An antibody Fv on the helical face of an HPt domain

The antibody covers a mostly helical face of a bacterial HPt domain-containing protein, the target here. HPt domains are known for passing phosphoryl groups along bacterial signalling relays. The covered face mixes a greasy patch of leucine, valine, alanine and aromatic side chains with a rim of charged ones, so a good binder has to satisfy both.

The target chain shown, which may be one domain of a longer protein, reads: MDFKHLANELGVGEDIFIELVDSWINSTGEDIVTLESVRDASDINKAVDYAHKIKGASFQLGFNEIAEVAKSVEIRARSGSIEGLAAALGELRTKRVEIMEFRKNFPTHA

The starting antibody, heavy chain then light chain, reads: VH: QVQLVQSGAEVKKPGASVKVSCRASGYNIADYATHWVRQAPGQGLEWMGWSIAKFGLRNYTQKFQGRVTLTTDTSINTAYMELSRLRPDDTAVYYCARGEGFLGGKHEIDPWGQGTLVTVSS VL: QSVLTQPPSASGSPGQSVTISCTGTSNDIVKLDYVSWYQHHPGKAPKLMIYEVSYRQSGVPDRFSGSKSGNTASLTVSGLQAEDEADYYCNSLLGRKYWVFGGGTKLTVL

This is the structural model for those sequences.
């Protein structure tokens, strides 16, 4: 994970990019909790909406692997299925922790 | 309720500049990308660039580098596009449109302003 | 010289179906997963019809549908009506922060 490169691709300073990463960490954590509450097809729109949000936000920051996991959840949910949701949430939680570790170790002194 | 209202039509001479305003209502313009798109007579839609005031971000196609300036006055919720050294082939309808708020998850450009006709003639 | 190529015109009779193509130069350069379709009547603002390949914008009739195969996106208009006569544009991301429109397709309802 190369936050300097990702910031440059987005056209922002590193300090702004880090603010976006912090926002992503918090927002995605809340979204994962919301997705964990989905138990069956009666909540299918919640799965669609929150998977779509994680996918789009992750793509904006260049977190492409995370975006692909969220995309798979969204596609299945739009077809009426939450099959594989629990496994995808486990993967999203793991990848979110990895981003948090990179963020924690990122030098913030200019 | 979300809408963009643009300034009125302008007639300019070659070599002049034009500044088109785009006032947002129903949302805070600083939090979203504002796109600028034009259509010359008989031509298709041409994406010019976007800006996000909150982050000081601006991106333009290479065609408009050096001639286009995108600014925002957040106190009156208004974005501006200024195009300098106008030529007759800059005659077009200019649109502003709302893009994605960062981390909002949507990439589509919606809604659009009503358009501003800029006529450049000698 | 757009990286998105559309046919300049298309036509059909009322009640028929028409498909408009939008071909990218490479999926690695143009992200057709984020293709949108806009309807543009002269004198009006463009109207978003389809986003992210196949999702209809709120208020758009289900006779408008979108799809993608390889590096070509398609808009299909079934049950053609007179009011469908307009210019149609595809639009997608170039990288993560630039946008490009196709050249447009003038749809005539015969």
């Amino acid at each position: 994970m190369d936050f300097k490169h990702l910031a440059n691709e987005l056209g922002v300073g590193e300090d702004i990019f880090i603010e976006l990463v912090d926002s992503w960490i918090n927002s995605t954590g809340e979204d994962i909790v919301t997705l964990e509450s989905v138990r069956d097809a009666s909540d299918i729109n919640k799965a669609v909406d929150y998977a779509h949000k994680i996918k789009g936000a992750s793509f904006q920051l260049g977190f492409n692997e995370i975006a692909e996991v969220a995309k798979s959840v969204e596609i299945r949910a739009r077809s009426g299925s939450i099959e594989g949701l629990a496994a995808a949430l486990g993967e999203l939680r793991t990848k979110r922790v990895e981003i948090m570790e990179f963020r924690k170790n990122f030098p913030t002194h200019a | 309720q979300v809408q963009l209202v643009q300034s009125g039509a302008e007639v300019k001479k070659p070599g002049a500049s034009v500044k088109v305003s785009c006032r947002a209502s129903g949302y805070n313009i600083a939090d979203y990308a504002t796109h600028w798109v034009r259509q010359a007579p008989g031509q298709g839609l041409e994406w010019m660039g976007w800006s996000i005031a909150k982050f000081g971000l601006r991106n333009y196609t290479q065609k408009f580098q050096g001639r286009v300036t995108l600014t925002t006055d957040t106190s009156i919720n208004t974005a501006y596009m200024e195009l300098s050294r106008l030529r007759p082939d800059d005659t077009a309808v200019y649109y502003c449109a709302r893009g994605e708020g960062f981390l909002g998850g949507k990439h589509e450009i919606d809604p659009w302003g009503q358009g501003t006709l800029v006529t450049v003639s000698s | 010289q757009s990286v998105l190529t559309q046919p300049p015109s298309a036509s059909g009779s009322p009640g028929q179906s028409v498909t408009i193509s939008c071909t990218g130069t490479s999926n690695d350069i143009v992200k057709l997963d984020y293709v949108s379709w806009y309807q543009h009547h002269p004198g009006k603002a463009p109207k978003l019809m389809i986003y992210e390949v196949s999702y209809r914008q709120s208020g758009v009739p289900d006779r408008f549908s979108g799809s993608k195969s390889g590096n070509t996106a398609s808009l299909t208009v079934s049950g053609l009506q007179a009011e469908d006569e307009a210019d149609y544009y595809c639009n997608s991301l170039l990288g993560r922060k630039y946008w490009v429109f196709g050249g447009g397709t003038k749809l005539t309802v015969l």

Binder residues carry the prefix H: or L:, and target residues carry none. Antibody numbering simply counts along each chain as shown. Every structure and every effect described here is computed by a structure prediction model; none has been tested in an experiment.

In the starting model, the heavy chain supplies most of the greasy contact. H:F55 sits against L20, H:L57 against V12, H:F102 against L10, L20 and Q60, and H:L103 against S23, W24 and A57. H:H107 meets F59. The light chain adds L:Y34 and L:L93, also on F59, and handles much of the charge: L:D33 pairs with K71, L:E52 with K55, and L:R96 with E9. L:K97 lies along L10, while L:Y55 contacts R78. This antibody is the first parent, and each mutant is compared with the parent of its moment.

1. For the substitution L:R96S, in the third light-chain loop, the predicted binding is much weakened relative to the parent. In the parent, the arginine pairs with E9, hydrogen-bonds to the backbone of L6 and Q60, and lies against F59 and G62. The serine has no reliably modelled placement, so its own contacts cannot be read. A likely reason is that serine is short and uncharged, and cannot replace the pairing with E9. The parent stays as it is.

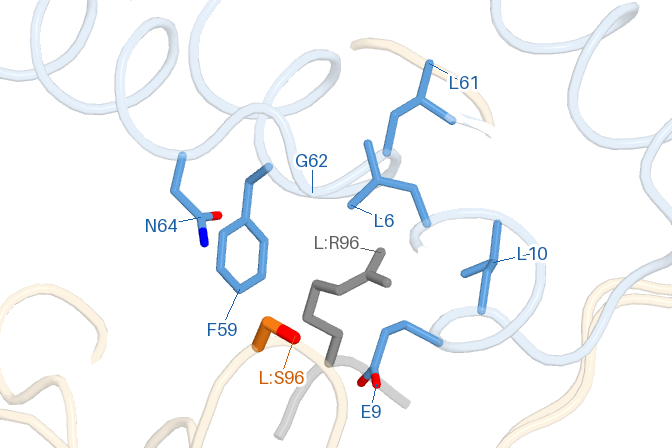
L:R96S, with target residues L6, E9, L10, F59, L61, G62 and N64; the old side chain is gray, the new one orange and the target blue. In every panel, a dashed line is a polar contact in that particular model; the text counts only contacts that most of the models share.

2. With H:F102L and H:L103Y together in the third heavy-chain loop, the binder is predicted to bind the target much less readily. The parent's H:F102 covers L10, L20 and Q60; its neighbor H:L103 fills in against S23, W24 and A57 and makes a backbone hydrogen bond to Q60. Neither new side chain is placed with confidence. The pair may upset a fitted greasy contact, but the two effects cannot be separated. The parent is kept.

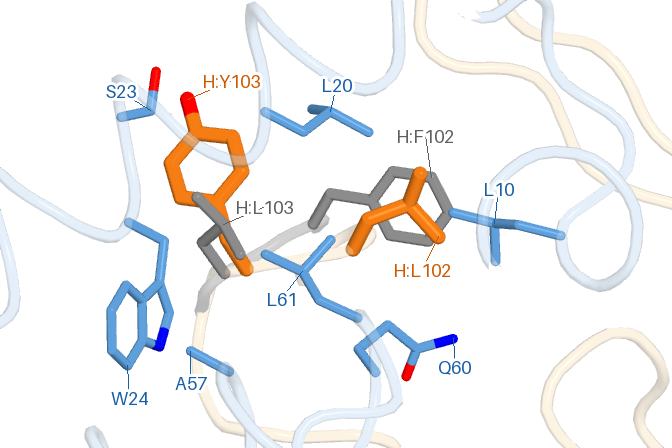
H:L103Y and H:F102L, with target residues L10, L20, S23, W24, A57, Q60 and L61.

3. Computed against the parent, L:Y34W in the first light-chain loop comes out about flat for binding. Tyrosine and tryptophan both rest on F59, and H:H107 gains a hydrogen bond to the backbone of G56. Exchanging one large aromatic for another probably preserves the character of the contact with F59. The substitution is not carried forward.

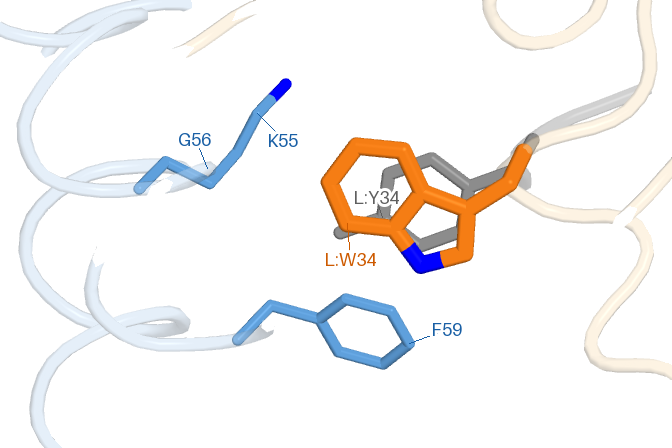
L:Y34W, with target residues K55, G56 and F59.

4. Relative to the parent, L:R96L seems, in the prediction, to disfavor complex formation with the target. The arginine being replaced is the one that pairs with E9 and bonds to the backbone of L6 and Q60. The leucine's position is too uncertain to list contacts for it. Leucine has bulk but no charge, which suggests that greasy contact alone does not make up for the lost polar ones. The parent stands.

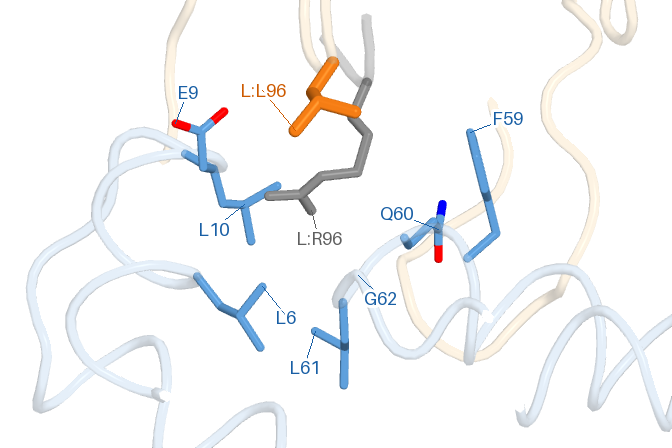
L:R96L, with target residues L6, E9, L10, F59, Q60, L61 and G62.

5. Swapping in L:L93F, in the third light-chain loop, is predicted to leave the binder about as good as the parent. Leucine lies against F59 and so does phenylalanine, while nearby L:R96 loses its contact with G62. Both side chains are nonpolar, which probably explains why so little changes. The parent keeps its leucine.

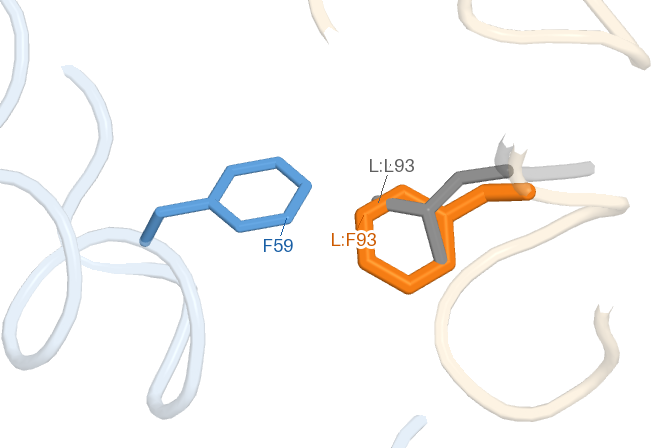
L:L93F, with target residue F59.

6. H:F102L with L:R96M, compared with the parent, is predicted to reduce affinity for the target. The first substitution trims the aromatic ring over L10, L20 and Q60; the second removes the charge facing E9. Neither replacement has a dependable modelled position. Methionine is long but uncharged, so the missing salt bridge is a plausible part of the loss, though the shared change at H:102 leaves the blame open. Neither is kept.

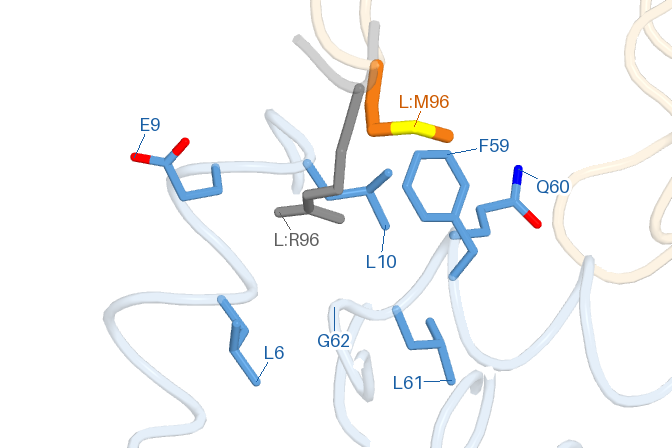
L:R96M, with target residues L6, E9, L10, F59, Q60, L61 and G62.

7. For H:G101F, in the third heavy-chain loop, the predicted binding is improved relative to the parent. The glycine merely grazes Q60, whereas the phenylalanine lies against L20. Around it, H:L57 reaches I16, H:F102 reaches A57 and H:H107 hydrogen-bonds to Q60, while H:G105 gives up its backbone hydrogen bond to H52. The likely gain is extra nonpolar surface on a greasy patch. H:F101 is carried forward in the new parent.

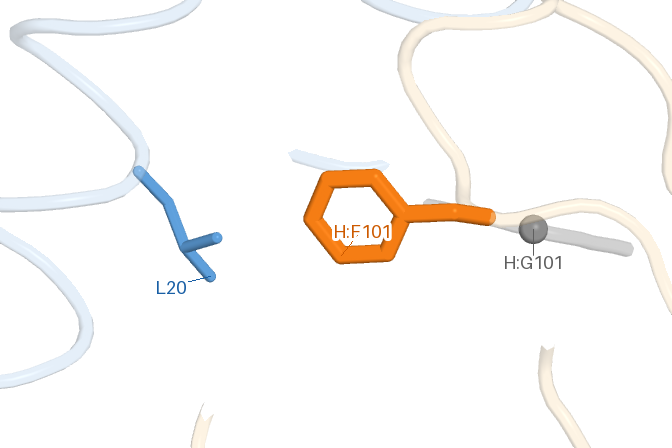
H:G101F, with target residue L20.

8. With H:R58M, H:G105D and H:H107R, the binder is predicted to bind the target less readily. H:R58 has no lasting contact in the parent, and the methionine finds none. H:G105 skims H52, K53, G56 and A57; the aspartate touches only H52, and lightly. H:H107 rests on G56 and hydrogen-bonds to Q60, but the arginine holds on to nothing, and H:L103 loses S23. The contacts lost at H:107 may matter most, although three changes arrive together. The parent is unchanged.

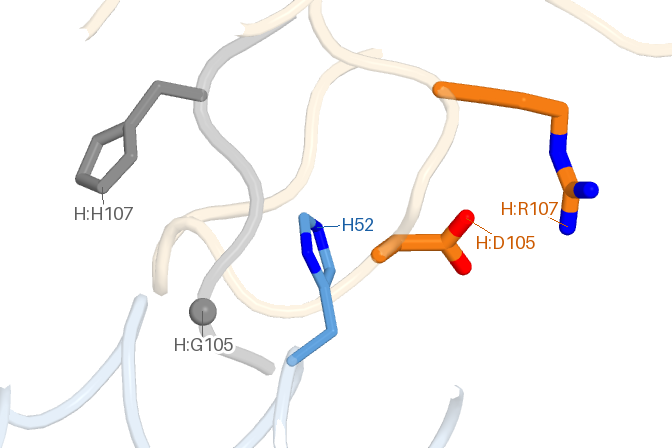
H:H107R and H:G105D, with the old binder laid onto the new pose and target residue H52.

9. Computed against the parent, H:R58I, H:F102M and H:K106N together come out about flat for binding. Position H:58 stays out of contact. The methionine keeps L20, A57 and L61 and exchanges Q60 for W24, while the asparagine turns a glancing touch on H52 into a hydrogen bond and close contact. Against this, H:L57 loses I16, H:L103 loses S23 and L:E52 loses its close contact with H52. These gains and losses may roughly cancel. None of the three is carried forward.

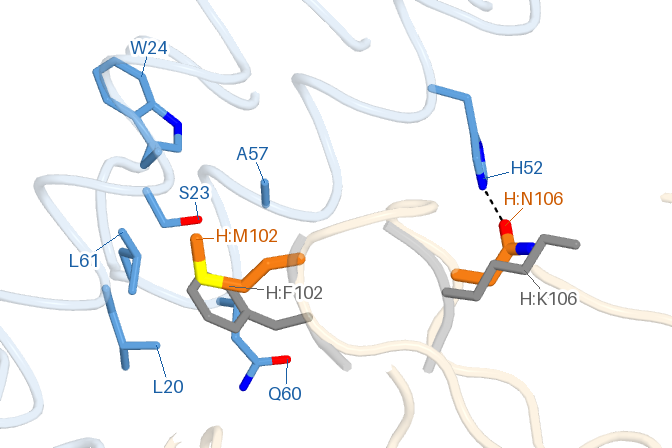
H:F102M and H:K106N, with target residues L20, S23, W24, H52, A57, Q60 and L61.

10. Relative to the parent, the trio H:H107F, L:K31N and L:D33E seems, in the prediction, to favor complex formation with the target. The histidine's hydrogen bond to Q60 gives way to phenylalanine lying against both G56 and Q60. L:N31 keeps the lysine's contact with F59. L:E33 pairs with K55 as well as K71, where the aspartate reaches only K71. Glutamate's longer side chain may help it meet both lysines, but the share of each substitution is unknown. All three enter the new parent.

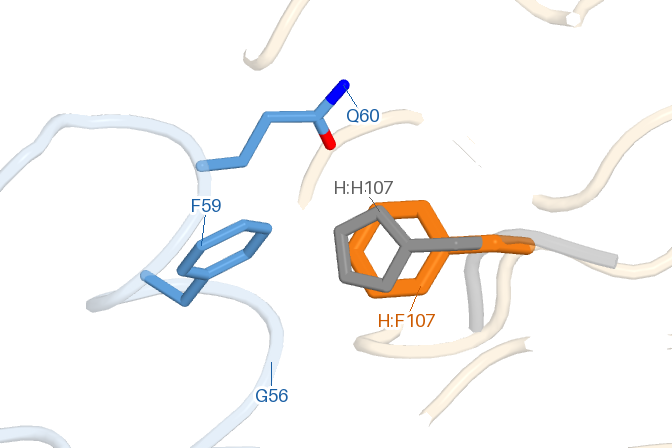
H:H107F, with target residues G56, F59 and Q60.

11. Swapping in H:G105W and L:R96N is predicted to leave a much weaker binder of the target. The tryptophan gains contact with K53. The asparagine keeps hydrogen bonds to the target backbone, at F59 and Q60, and still touches F59, but it loses the salt bridge with E9 and the contacts with L10 and G62. Because asparagine is polar yet uncharged, the missing charge is a reasonable suspect, with the tryptophan's share unresolved. The parent remains.

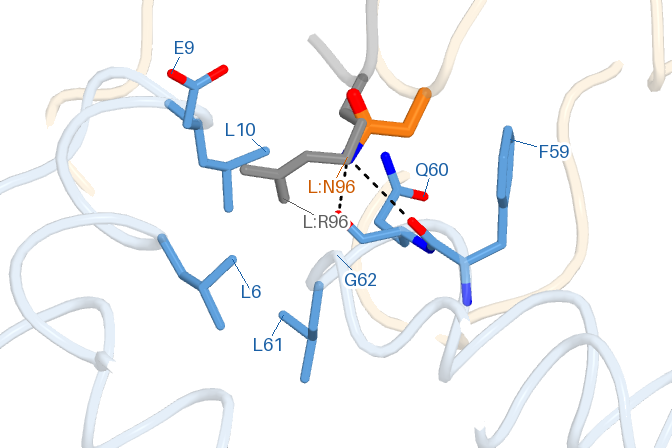
L:R96N, with target residues L6, E9, L10, F59, Q60, L61 and G62.

12. H:F102T, H:L103Y and H:G104N, compared with the parent, are predicted to reduce affinity for the target. The phenylalanine covers L20, Q60 and L61, but the threonine only grazes Q60. The leucine sits firmly against S23, W24 and A57, while the tyrosine has just light touches on S23, K53 and A57. At H:104, both residues skim K53. H:F101 picks up L10, seemingly too little to compensate for the lost nonpolar contact. The parent is kept.

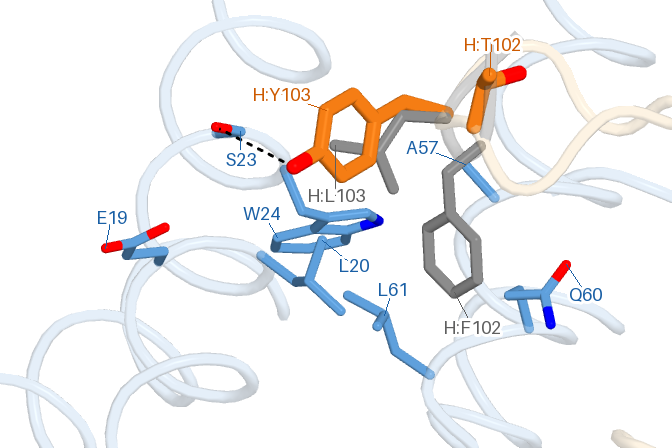
H:L103Y and H:F102T, with target residues E19, L20, S23, W24, A57, Q60 and L61.

13. For H:L103Q, made alone, the predicted binding is weakened relative to the parent. Leucine's contacts with S23, W24 and A57 disappear, and glutamine makes no lasting ones. On the light chain, L:E33 also loses its salt bridge with K55. A polar amide is probably a poor substitute for a greasy side chain beside W24 and A57. The leucine stays.

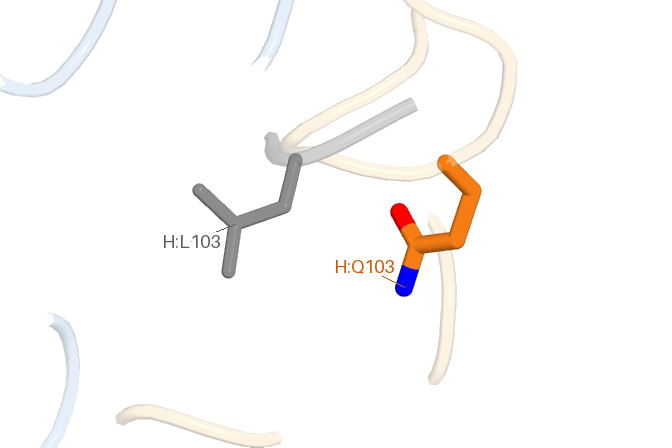
H:L103Q, with the old binder laid onto the new pose and no target residue close enough to be drawn.

14. With H:I52L and L:K97R, the binder is predicted to bind the target more readily. H:52 touches nothing on the target before or after. At L:97, lysine and arginine both lie along L10 and G11, and both are positively charged. H:F102 gains A57, while L:E33 loses K55. These contacts do not clearly account for the improvement, nor do they show which substitution brings it. Both are carried into the new parent.

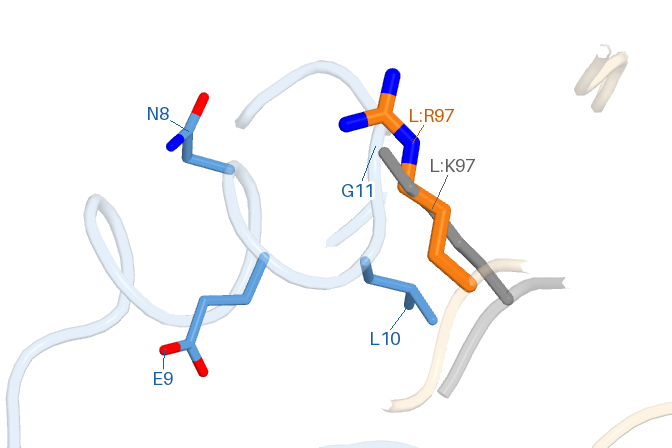
L:K97R, with target residues N8, E9, L10 and G11.

15. Computed against the parent, H:L57I, H:F102M and H:K106N together come out positive for binding. The isoleucine keeps both V12 and I16. The methionine holds L20 and Q60 but gives up W24, A57 and L61, and the asparagine only skims H52. Nearby, H:F55 gains E19, and H:L103 gains A57 and a backbone hydrogen bond to Q60, while H:F101 leaves L20 and L:N31 leaves F59. With contacts moving both ways, no single cause stands out. All three join the new parent.

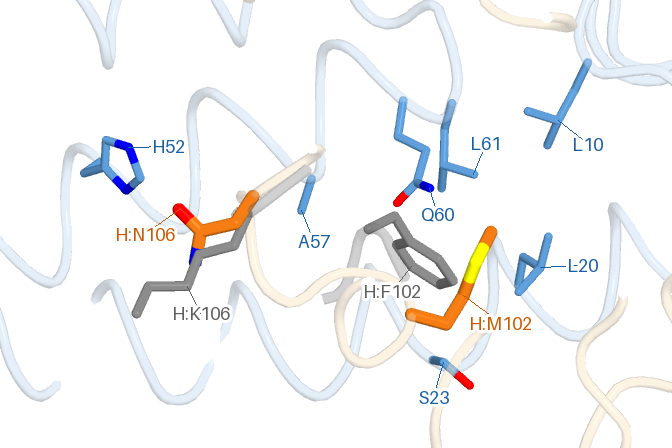
H:F102M and H:K106N, with target residues L10, L20, S23, H52, A57, Q60 and L61.

16. Relative to the parent, L:L93Q with L:R97P seems, in the prediction, to strongly disfavor complex formation with the target. The leucine's contact with F59 shrinks to a light touch on F59 and Q60, and the proline keeps L10 but not G11. H:F101 gains L10, L20 and Q60, yet H:M102 loses Q60 and H:L103 loses S23 and W24. A polar side chain facing F59 may contribute, but the two substitutions are not separated. Neither is kept.

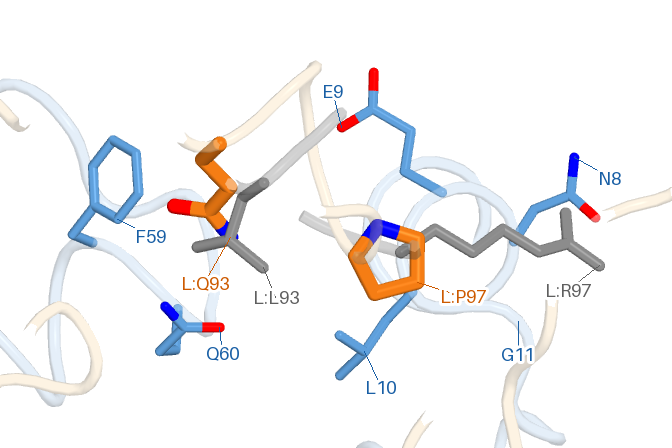
L:R97P and L:L93Q, with target residues N8, E9, L10, G11, F59 and Q60.

The best design overall is therefore the mutant from paragraph 15, predicted to be a far stronger binder than the starting antibody. Its sequence, heavy chain then light chain, reads: VH: QVQLVQSGAEVKKPGASVKVSCRASGYNIADYATHWVRQAPGQGLEWMGWSLAKFGIRNYTQKFQGRVTLTTDTSINTAYMELSRLRPDDTAVYYCARGEFMLGGNFEIDPWGQGTLVTVSS VL: QSVLTQPPSASGSPGQSVTISCTGTSNDIVNLEYVSWYQHHPGKAPKLMIYEVSYRQSGVPDRFSGSKSGNTASLTVSGLQAEDEADYYCNSLLGRRYWVFGGGTKLTVL

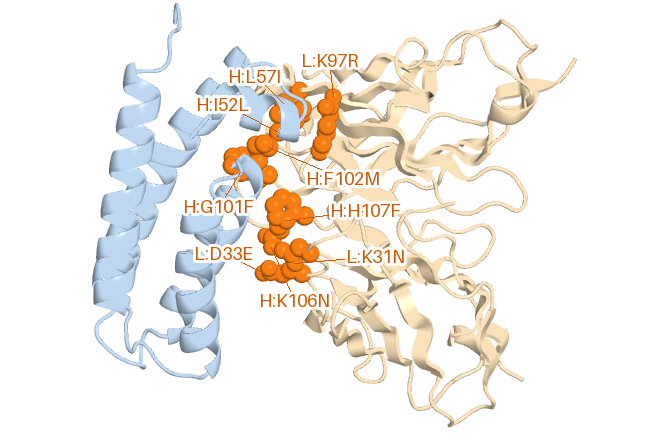
The whole final complex, with the target pale blue, the binder pale orange and the side chains that differ from the start shown as orange spheres.

What this target wants, as far as the predictions go, is a greasy heavy-chain center with charge placed precisely on the light chain. The clearest demand is for arginine at L:96, facing E9: serine and leucine each lose ground alone, and methionine and asparagine do so in company. Length, greasiness or hydrogen bonding without the positive charge does not suffice in any of them.

At H:103, the predictions favor leucine against S23, W24 and A57. Glutamine is worse alone, and tyrosine appears only in weaker combinations. H:101 favors phenylalanine over glycine, though its contact with L20 does not persist in the final model. H:102 appears to need a sizeable nonpolar side chain: methionine fits into an even and an improved combination, while leucine and threonine occur only in weaker ones. H:57 accepts leucine or isoleucine against V12.

Around F59, L:34 tolerates either tyrosine or tryptophan, and L:93 either leucine or phenylalanine; glutamine at L:93 is suspect but untested alone. Phenylalanine at H:107 and glutamate at L:33, facing K71 and K55, belong to an improved set, so their separate worth is unproven. The same caution covers arginine at L:97, where a positive side chain along L10 and G11 looks safer than proline.

The predictions advise against giving up the charge opposite E9 or putting polar side chains where leucine meets W24 and A57. Aspartate and tryptophan at H:105 appear only in weaker mutants, so that position remains an open question.